Client: The target is a JAB domain-containing protein from Bacillales, with this sequence: MTTLYLTETAWSQIRRAVGHYPELETGGILLGYKQDANSWIITFASEPGPNALRMQHSILFDDNYLHRIIKRKTRPNSKIQYIGDWHSHTMPRLTPSRTDKNTFVQKSNQNEYRSNSPIMLIVGYNRQKQLMARGYFLEKGIRSFSKIEVQTSQAAQ

The starting minibinder is: MEELLKEARKIVEEQTEDKELVEDLMEFFRFLNKNVPESKIKSALKDIVKEMKKQGVEKPGIESRIVLNAAKKKMRKLVFEARGSN

This is the structural model for those sequences.
């Protein structure tokens, strides 16, 4: 079974970003690491950048901004690396669209192998206004994480 | 806004039966309508229709992704120019 972990900090970053744009998609990059064969941890989630274009059913990221974040926040030989992207949906359905899938696969073809395979996190409010998430990774196609868990501060230490 | 966007939808729908492509392109035109002058929207529509004809997207297919990528680049350019000019 595959589990995607988020630190409380990363989840707070996502919640805050989504809260600013309740009727538009937003998103950004994810930094973190693969803990083992079946678990991944997100330690940081960015906003999409000042030149991002947010729409009701899509978002275009500010690539220059995101590249600067990666350079500034990751170092050669560090544990923390770029591991994927997140974005919000404005509807409760958290499955990826055709365009989401195409973008995810297209970005994955650039550099990284299985140990650094990109992930895609999709978030959105349910009917009870609770922020929900579904995570995806590439392994012989697009696959869902079995479980997503926000770590407590005790776990993150 | 209503007139231009209705005309754009009609023109795009004449080029393709791919309903998902139509809705994705219409979202781009709605965004442009809020962010760039009408003349730029008309120019973008012409360029996107040209790309649709070039790629052959009359039926749903993988070529729709190529058209969408071209539309994204066009939208970025127009919005950047509008914001950078101001």
């Amino acid at each position: 079974m595959t589990t995607l972990y988020l630190t409380e900090t990363a989840w707070s970053q996502i919640r805050r970003a989504v809260g600013h744009y309740p009727e538009l998609e937003t998103g950004g990059i994810l930094l973190g690491y693969k803990q083992d064969a079946n678990s991944w941890i997100i330690t940081f989630a960015s906003e999409p950048g000042p030149n991002a274009l947010r729409m009701q059913h899509s978002i275009l990221f500010d690539d220059n901004y995101l590249h600067r974040i990666i350079k500034r926040k990751t170092r050669p030989n560090s544990k923390i690396q770029y591991i994927g992207d997140w974005h919000s949906h404005t509807m409760p359905r958290l499955t990826p669209s055709r365009t989401d899938k195409n973008t995810f696969v297209q970005k994955s073809n650039q550099n990284e192998y299985r140990s650094n395979s990109p992930i895609m996190l999709i978030v959105g409010y349910n009917r009870q206004k609770q922020l929900m998430a579904r995570g995806y990774f590439l392994e012989k196609g697009i696959r869902s994480f079995s479980k997503i868990e926000v770590q407590t501060s005790q776990a993150a230490q | 806004m209503e007139e231009l966007l209705k005309e754009a939808r009609k023109i795009v729908e004449e080029q393709t039966e791919d309903k998902e492509l139509v809705e994705d392109l219409m979202e781009f035109f709605r965004f442009l309508n809020k962010n760039v002058p009408e003349s730029k929207i008309k120019s973008a529509l012409k360029d996107i229709v040209k790309e649709m004809k070039k790629q052959g997207v009359e039926k749903p297919g993988i070529e729709s992704r190529i058209v969408l990528n071209a539309a994204k680049k066009k939208m970025r350019k127009l919005v950047f120019e509008a914001r950078g000019s101001n």

Consultant: Every binding verdict here is a prediction, and the structures too are computed rather than measured.

Client: The first step combines F28H and R83L. Binder Phe28 rests against target Met55, while binder Arg83 grazes the target from Pro50 to Leu53. Gain, loss or no change?

Consultant: A large predicted loss, so the starting design remains the incumbent, our best so far. The variant has no reliable placement on the target. Histidine may be too polar beside Met55, but the two swaps cannot be judged separately.

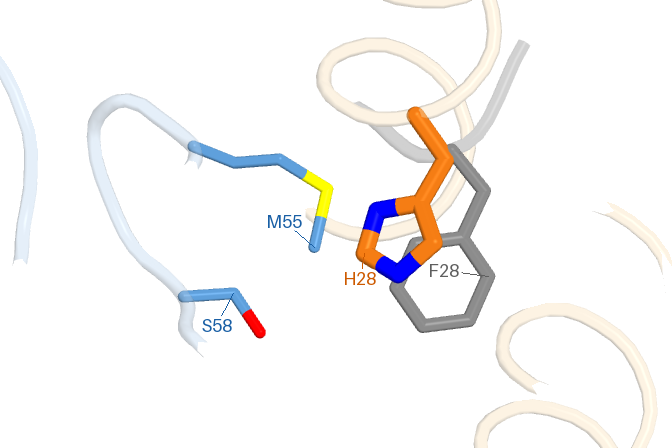
F28H beside target Met55 and Ser58, with the old side chain gray, the new one orange and target residues blue. Each close-up shows one of several predicted models, with close polar atoms joined by dashes; some don't hold up in repeat predictions, and the text doesn't count them.

Client: In the binder's helix 4, Arg65 lies against target Asn102. Characterise the binding outcome of R65N.

Consultant: Improved predicted binding, and R65N joins the incumbent. Asn65 still touches Asn102, so the contacts offer little explanation. Perhaps a short, neutral amide sits more comfortably near the target's positive Arg98.

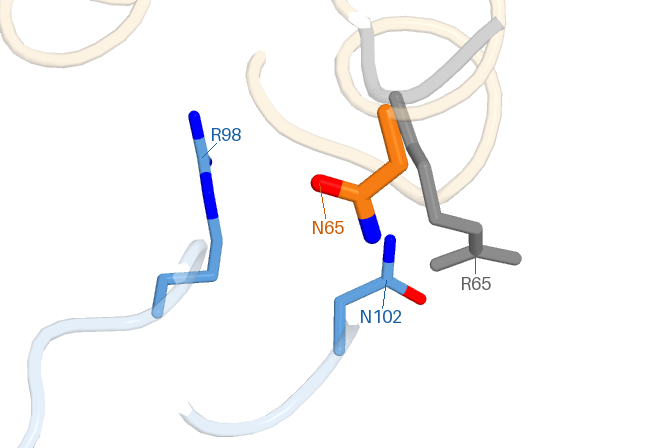
R65N with target Arg98 and Asn102.

Client: Asp24, in the binder's helix 2, hydrogen-bonds to target Thr99. Should I prioritize D24S when choosing which binders to make?

Consultant: No particular reason; predicted binding is about the same, and the incumbent keeps Asp24. The shorter serine only brushes Thr99, suggesting that this hydrogen bond contributes little.

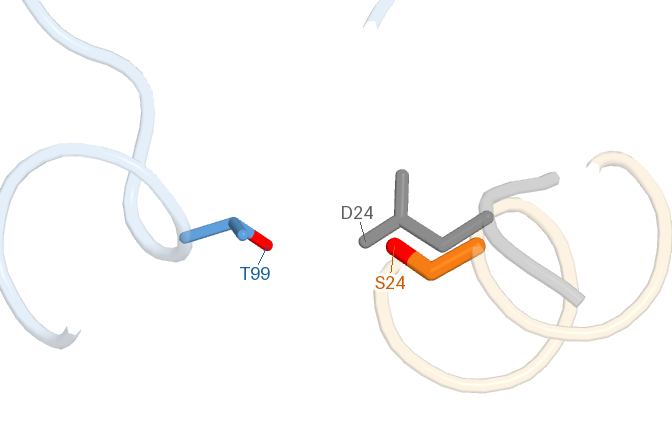
D24S next to target Thr99.

Client: Binder Val79, in helix 4, touches target Leu53. Gain, loss or no change from V79H?

Consultant: A predicted loss, so Val79 stays. Histidine still meets Leu53, and binder Phe80 picks up a contact with target Asn51. A small hydrocarbon side chain probably suits the leucine better than a larger, polar ring.

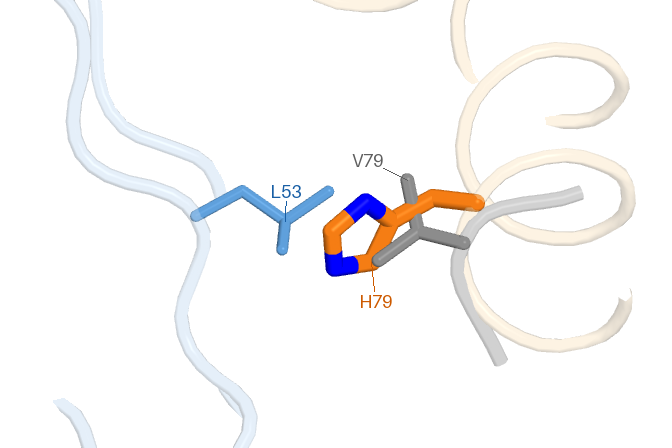
V79H next to target Leu53.

Client: Binder Arg76, also in helix 4, leans on target Leu60, hydrogen-bonds to the Phe61 backbone and forms a salt bridge with Asp63. How would you characterise R76K?

Consultant: Essentially unchanged binding in the prediction, so the incumbent stands. Lysine keeps the Leu60 contact and the salt bridge but loses the backbone bond. Its positive charge and long aliphatic stem apparently cover most of arginine's role.

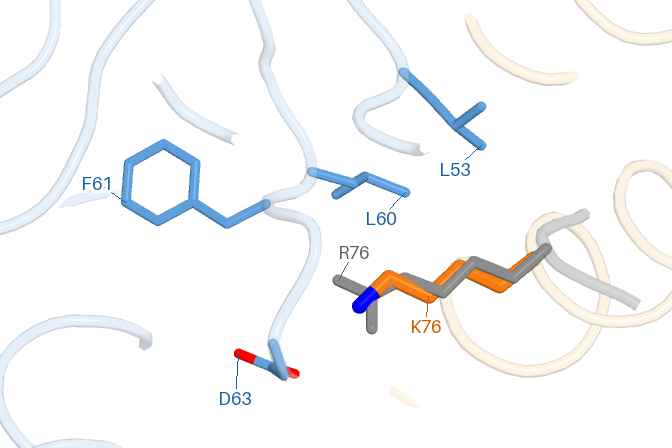
R76K among target Leu53, Leu60, Phe61 and Asp63.

Client: Should I prioritize R76L, replacing that same arginine and its links to target Leu60, Phe61 and Asp63?

Consultant: No, deprioritize it; predicted binding falls. Leucine touches target Leu53 and Leu60 but can form neither the hydrogen bond nor the salt bridge, and binder Met75 loses contact with Leu60. Hydrophobic contact alone seems a poor substitute for a charged tip here.

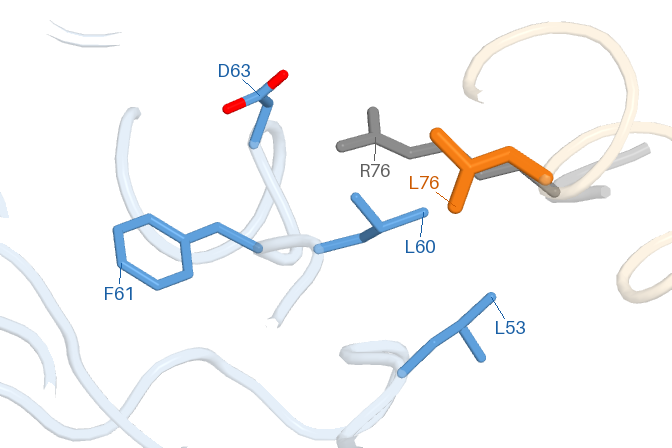
R76L among target Leu53, Leu60, Phe61 and Asp63.

Client: The next step pairs E27T with F28L in helix 2. Binder Glu27 touches target Met55 and His57, and hydrogen-bonds to the backbone of Gln56, His57 and Ser58, plus the Ser58 side chain. Binder Phe28 meets Met55. Gain, loss or no change?

Consultant: A large predicted loss, and neither swap is kept. No trustworthy bound arrangement emerges. Threonine is probably too short to reproduce glutamate's bonds to that loop, although losing the aromatic ring next door could also matter.

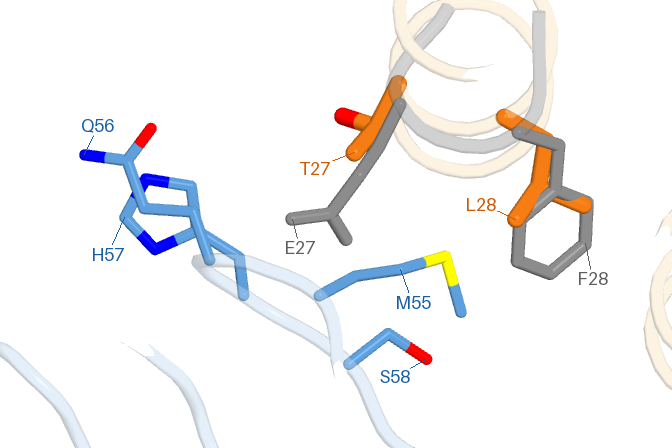
E27T and F28L with target Met55, Gln56, His57 and Ser58.

Client: Binder Phe80, in helix 4, has no consistent contact with the target. Characterise the outcome of F80Y.

Consultant: Improved binding is predicted, and Tyr80 enters the incumbent. It hydrogen-bonds to the backbone of target Asn51 and lies against Asn51 and Leu53. The added hydroxyl plausibly anchors the ring to this loop.

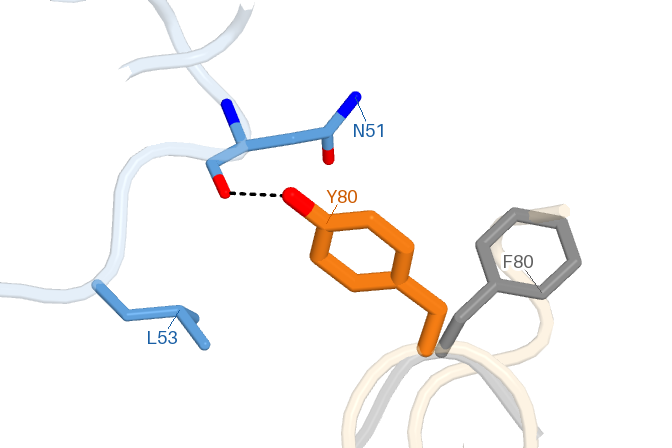
F80Y with target Asn51 and Leu53.

Client: Should I prioritize N69Y together with Y80F? Binder Asn69, in helix 4, hydrogen-bonds to target Gln106, and Tyr80 has those Asn51 and Leu53 contacts.

Consultant: No; predicted binding falls sharply, so the incumbent stands. Tyr69 only skims Gln106, and Phe80 retains just its touch on Asn51. Binder Asn65 gains a hydrogen bond to target Asn102, but binder Lys72 loses one to target Thr103, and binder Arg76 leaves target Leu60. Undoing F80Y probably explains part of the drop, and its size suggests that the bulky Tyr69 also fits poorly.

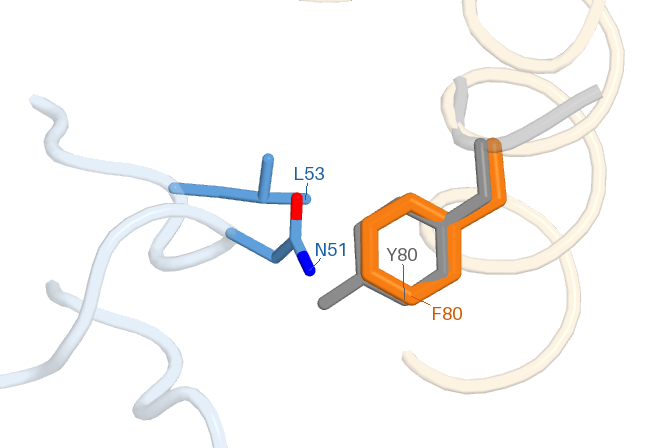
Y80F with target Asn51 and Leu53.

Client: In the incumbent carrying Tyr80, binder Arg76 touches target Leu60 and bonds to the Phe61 backbone. Gain, loss or no change from R76K here?

Consultant: A predicted gain, and Lys76 is carried forward. It keeps both contacts and adds a salt bridge with target Asp63. Binder Ser85 gains a hydrogen bond to target Asn51, while binder Glu27 loses one to target Ser58. This swap was neutral alongside Phe80, so its value seems to depend on the rest of the binder.

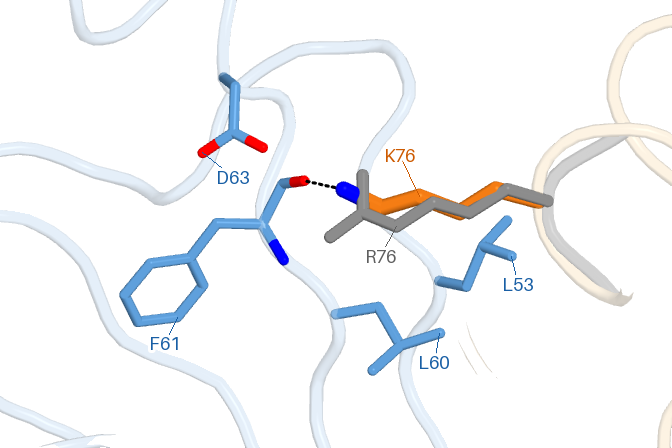
R76K with target Leu53, Leu60, Phe61 and Asp63.

Client: In helix 2, binder Glu20 lies against target Arg98 in a salt bridge, while binder Glu27 touches target Met55 and His57 and bonds to the Gln56 and His57 backbone. Characterise E20W with E27Y.

Consultant: Severely impaired binding is predicted, and both glutamates stay. The variant cannot be placed with confidence. Large aromatics would remove the charge facing Arg98 and the carboxylate holding the loop, and either change could be responsible.

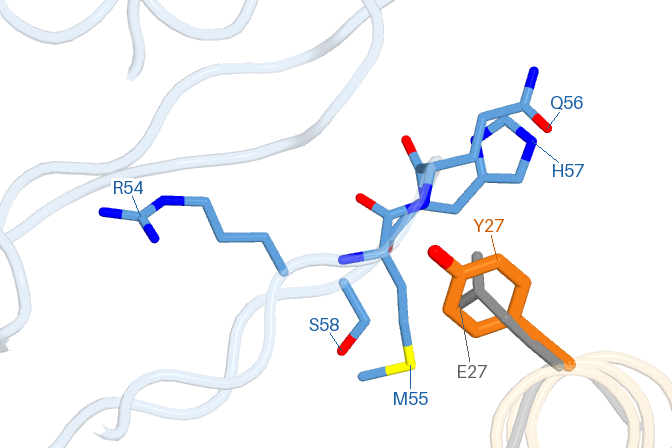
E27Y, overlaid on the incumbent's pose, with target Arg54, Met55, Gln56, His57 and Ser58.

Client: Binder Lys72, in helix 4, rests on target Leu60 and hydrogen-bonds to Thr103. Does K72L deserve priority?

Consultant: No, keep Lys72; predicted binding drops steeply. Leucine preserves the Leu60 contact but cannot bond to Thr103. The binder's Met75, Lys76 and Ser85 also lose their links to target Leu53, Leu60 and Asn51, respectively. Lysine's reach and polar tip may help seat the whole helix.

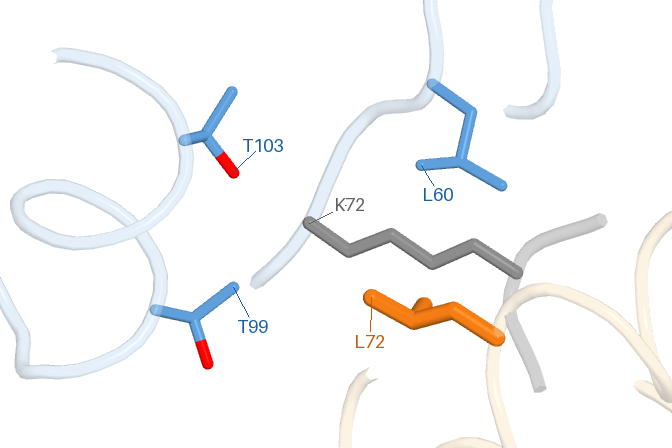
K72L with target Leu60, Thr99 and Thr103.

Client: This step combines N33G and M75V. Binder Asn33, in helix 2, has no stable target contact, while Met75, in helix 4, touches target Leu53, Met55 and Leu60. Gain, loss or no change?

Consultant: A predicted gain, and both swaps join the incumbent. Gly33 makes no lasting contact either, and Val75 touches only Leu60. However, binder Glu27 regains bonds to the backbone and side chain of target Ser58, and binder Phe28 now reaches Leu60. The smaller valine may let helix 2 settle against the loop, but neither swap can be credited alone.

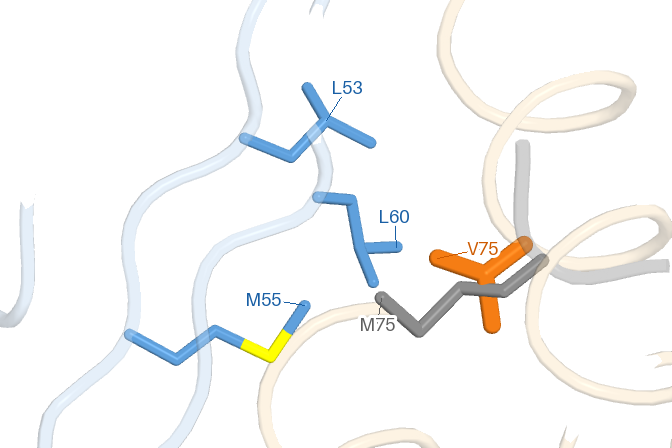
M75V with target Leu53, Met55 and Leu60.

Client: Binder Phe28 now sits against target Met55 and Leu60. Characterise the binding outcome of F28R.

Consultant: Greatly impaired predicted binding, so Phe28 stays. There is no dependable bound structure to inspect, but a charge between two hydrophobic side chains is probably costly. That fits the earlier losses involving histidine and leucine here, if the site prefers a large nonpolar ring.

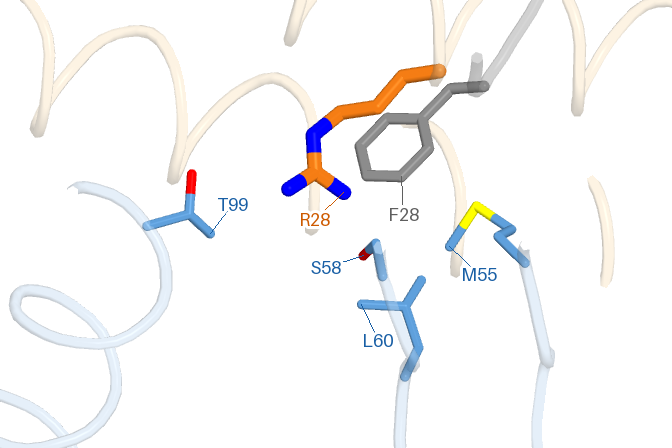
F28R with target Met55, Ser58, Leu60 and Thr99.

Client: Binder Phe31, in helix 2, contacts target Leu53 and Met55. Binder Asn65 touches target Asn102 and hydrogen-bonds to Gln106. Should I prioritize F31R with N65D?

Consultant: No, deprioritize the pair; expected binding falls a long way, and no convincing docked arrangement is found. Arginine would put a charge on a hydrophobic patch, while aspartate would remove an amide hydrogen-bond donor. Their separate effects are unknown.

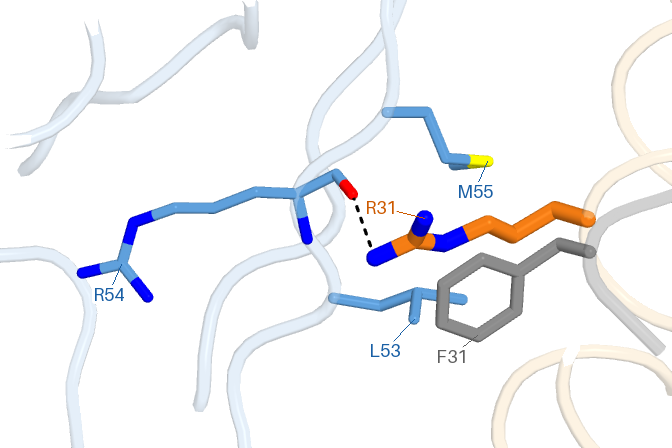
F31R with target Leu53, Arg54 and Met55.

Client: Which design comes out best overall?

Consultant: The incumbent carrying N33G, R65N, M75V, R76K and F80Y. Its predicted binding is far better than the starting design's, and its interface is modelled with confidence. Its sequence is: MEELLKEARKIVEEQTEDKELVEDLMEFFRFLGKNVPESKIKSALKDIVKEMKKQGVEKPGIESNIVLNAAKKKVKKLVYEARGSN

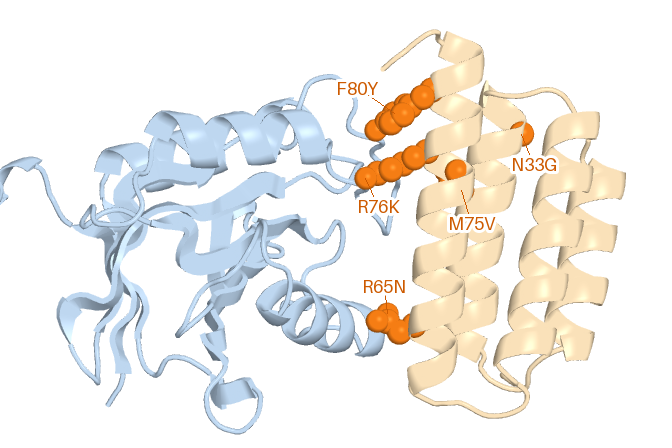
The whole final complex, with the target pale blue, the binder pale orange and side chains that differ from the start as orange spheres.

Client: What does this target want from a binder?

Consultant: The predictions favor nonpolar cover for the target's loop residues Leu53, Met55 and Leu60, supplied by the binder's aromatic Phe28 and Phe31 and compact Val75 and Val79. Around that patch they favor polar anchors: binder Glu27 on the target backbone from Gln56 to Ser58, Tyr80 on the backbone of target Asn51, and long, positive side chains at binder positions 72 and 76. Both lysines rest on Leu60, and Lys76 also reaches target Phe61 and Asp63.

Along the target's helical surface, the best design pairs binder Asp18 and Glu20 with Arg98, and the small amides Asn65 and Asn69 with Gln106. Binder position 24 tolerates serine.

The predictions argue against arginine at binder position 28, histidine at 79 and leucine at 72 or 76. They also caution against aromatics at 20, 27 or 69, threonine at 27, arginine at 31 and aspartate at 65, though that evidence comes only from paired swaps.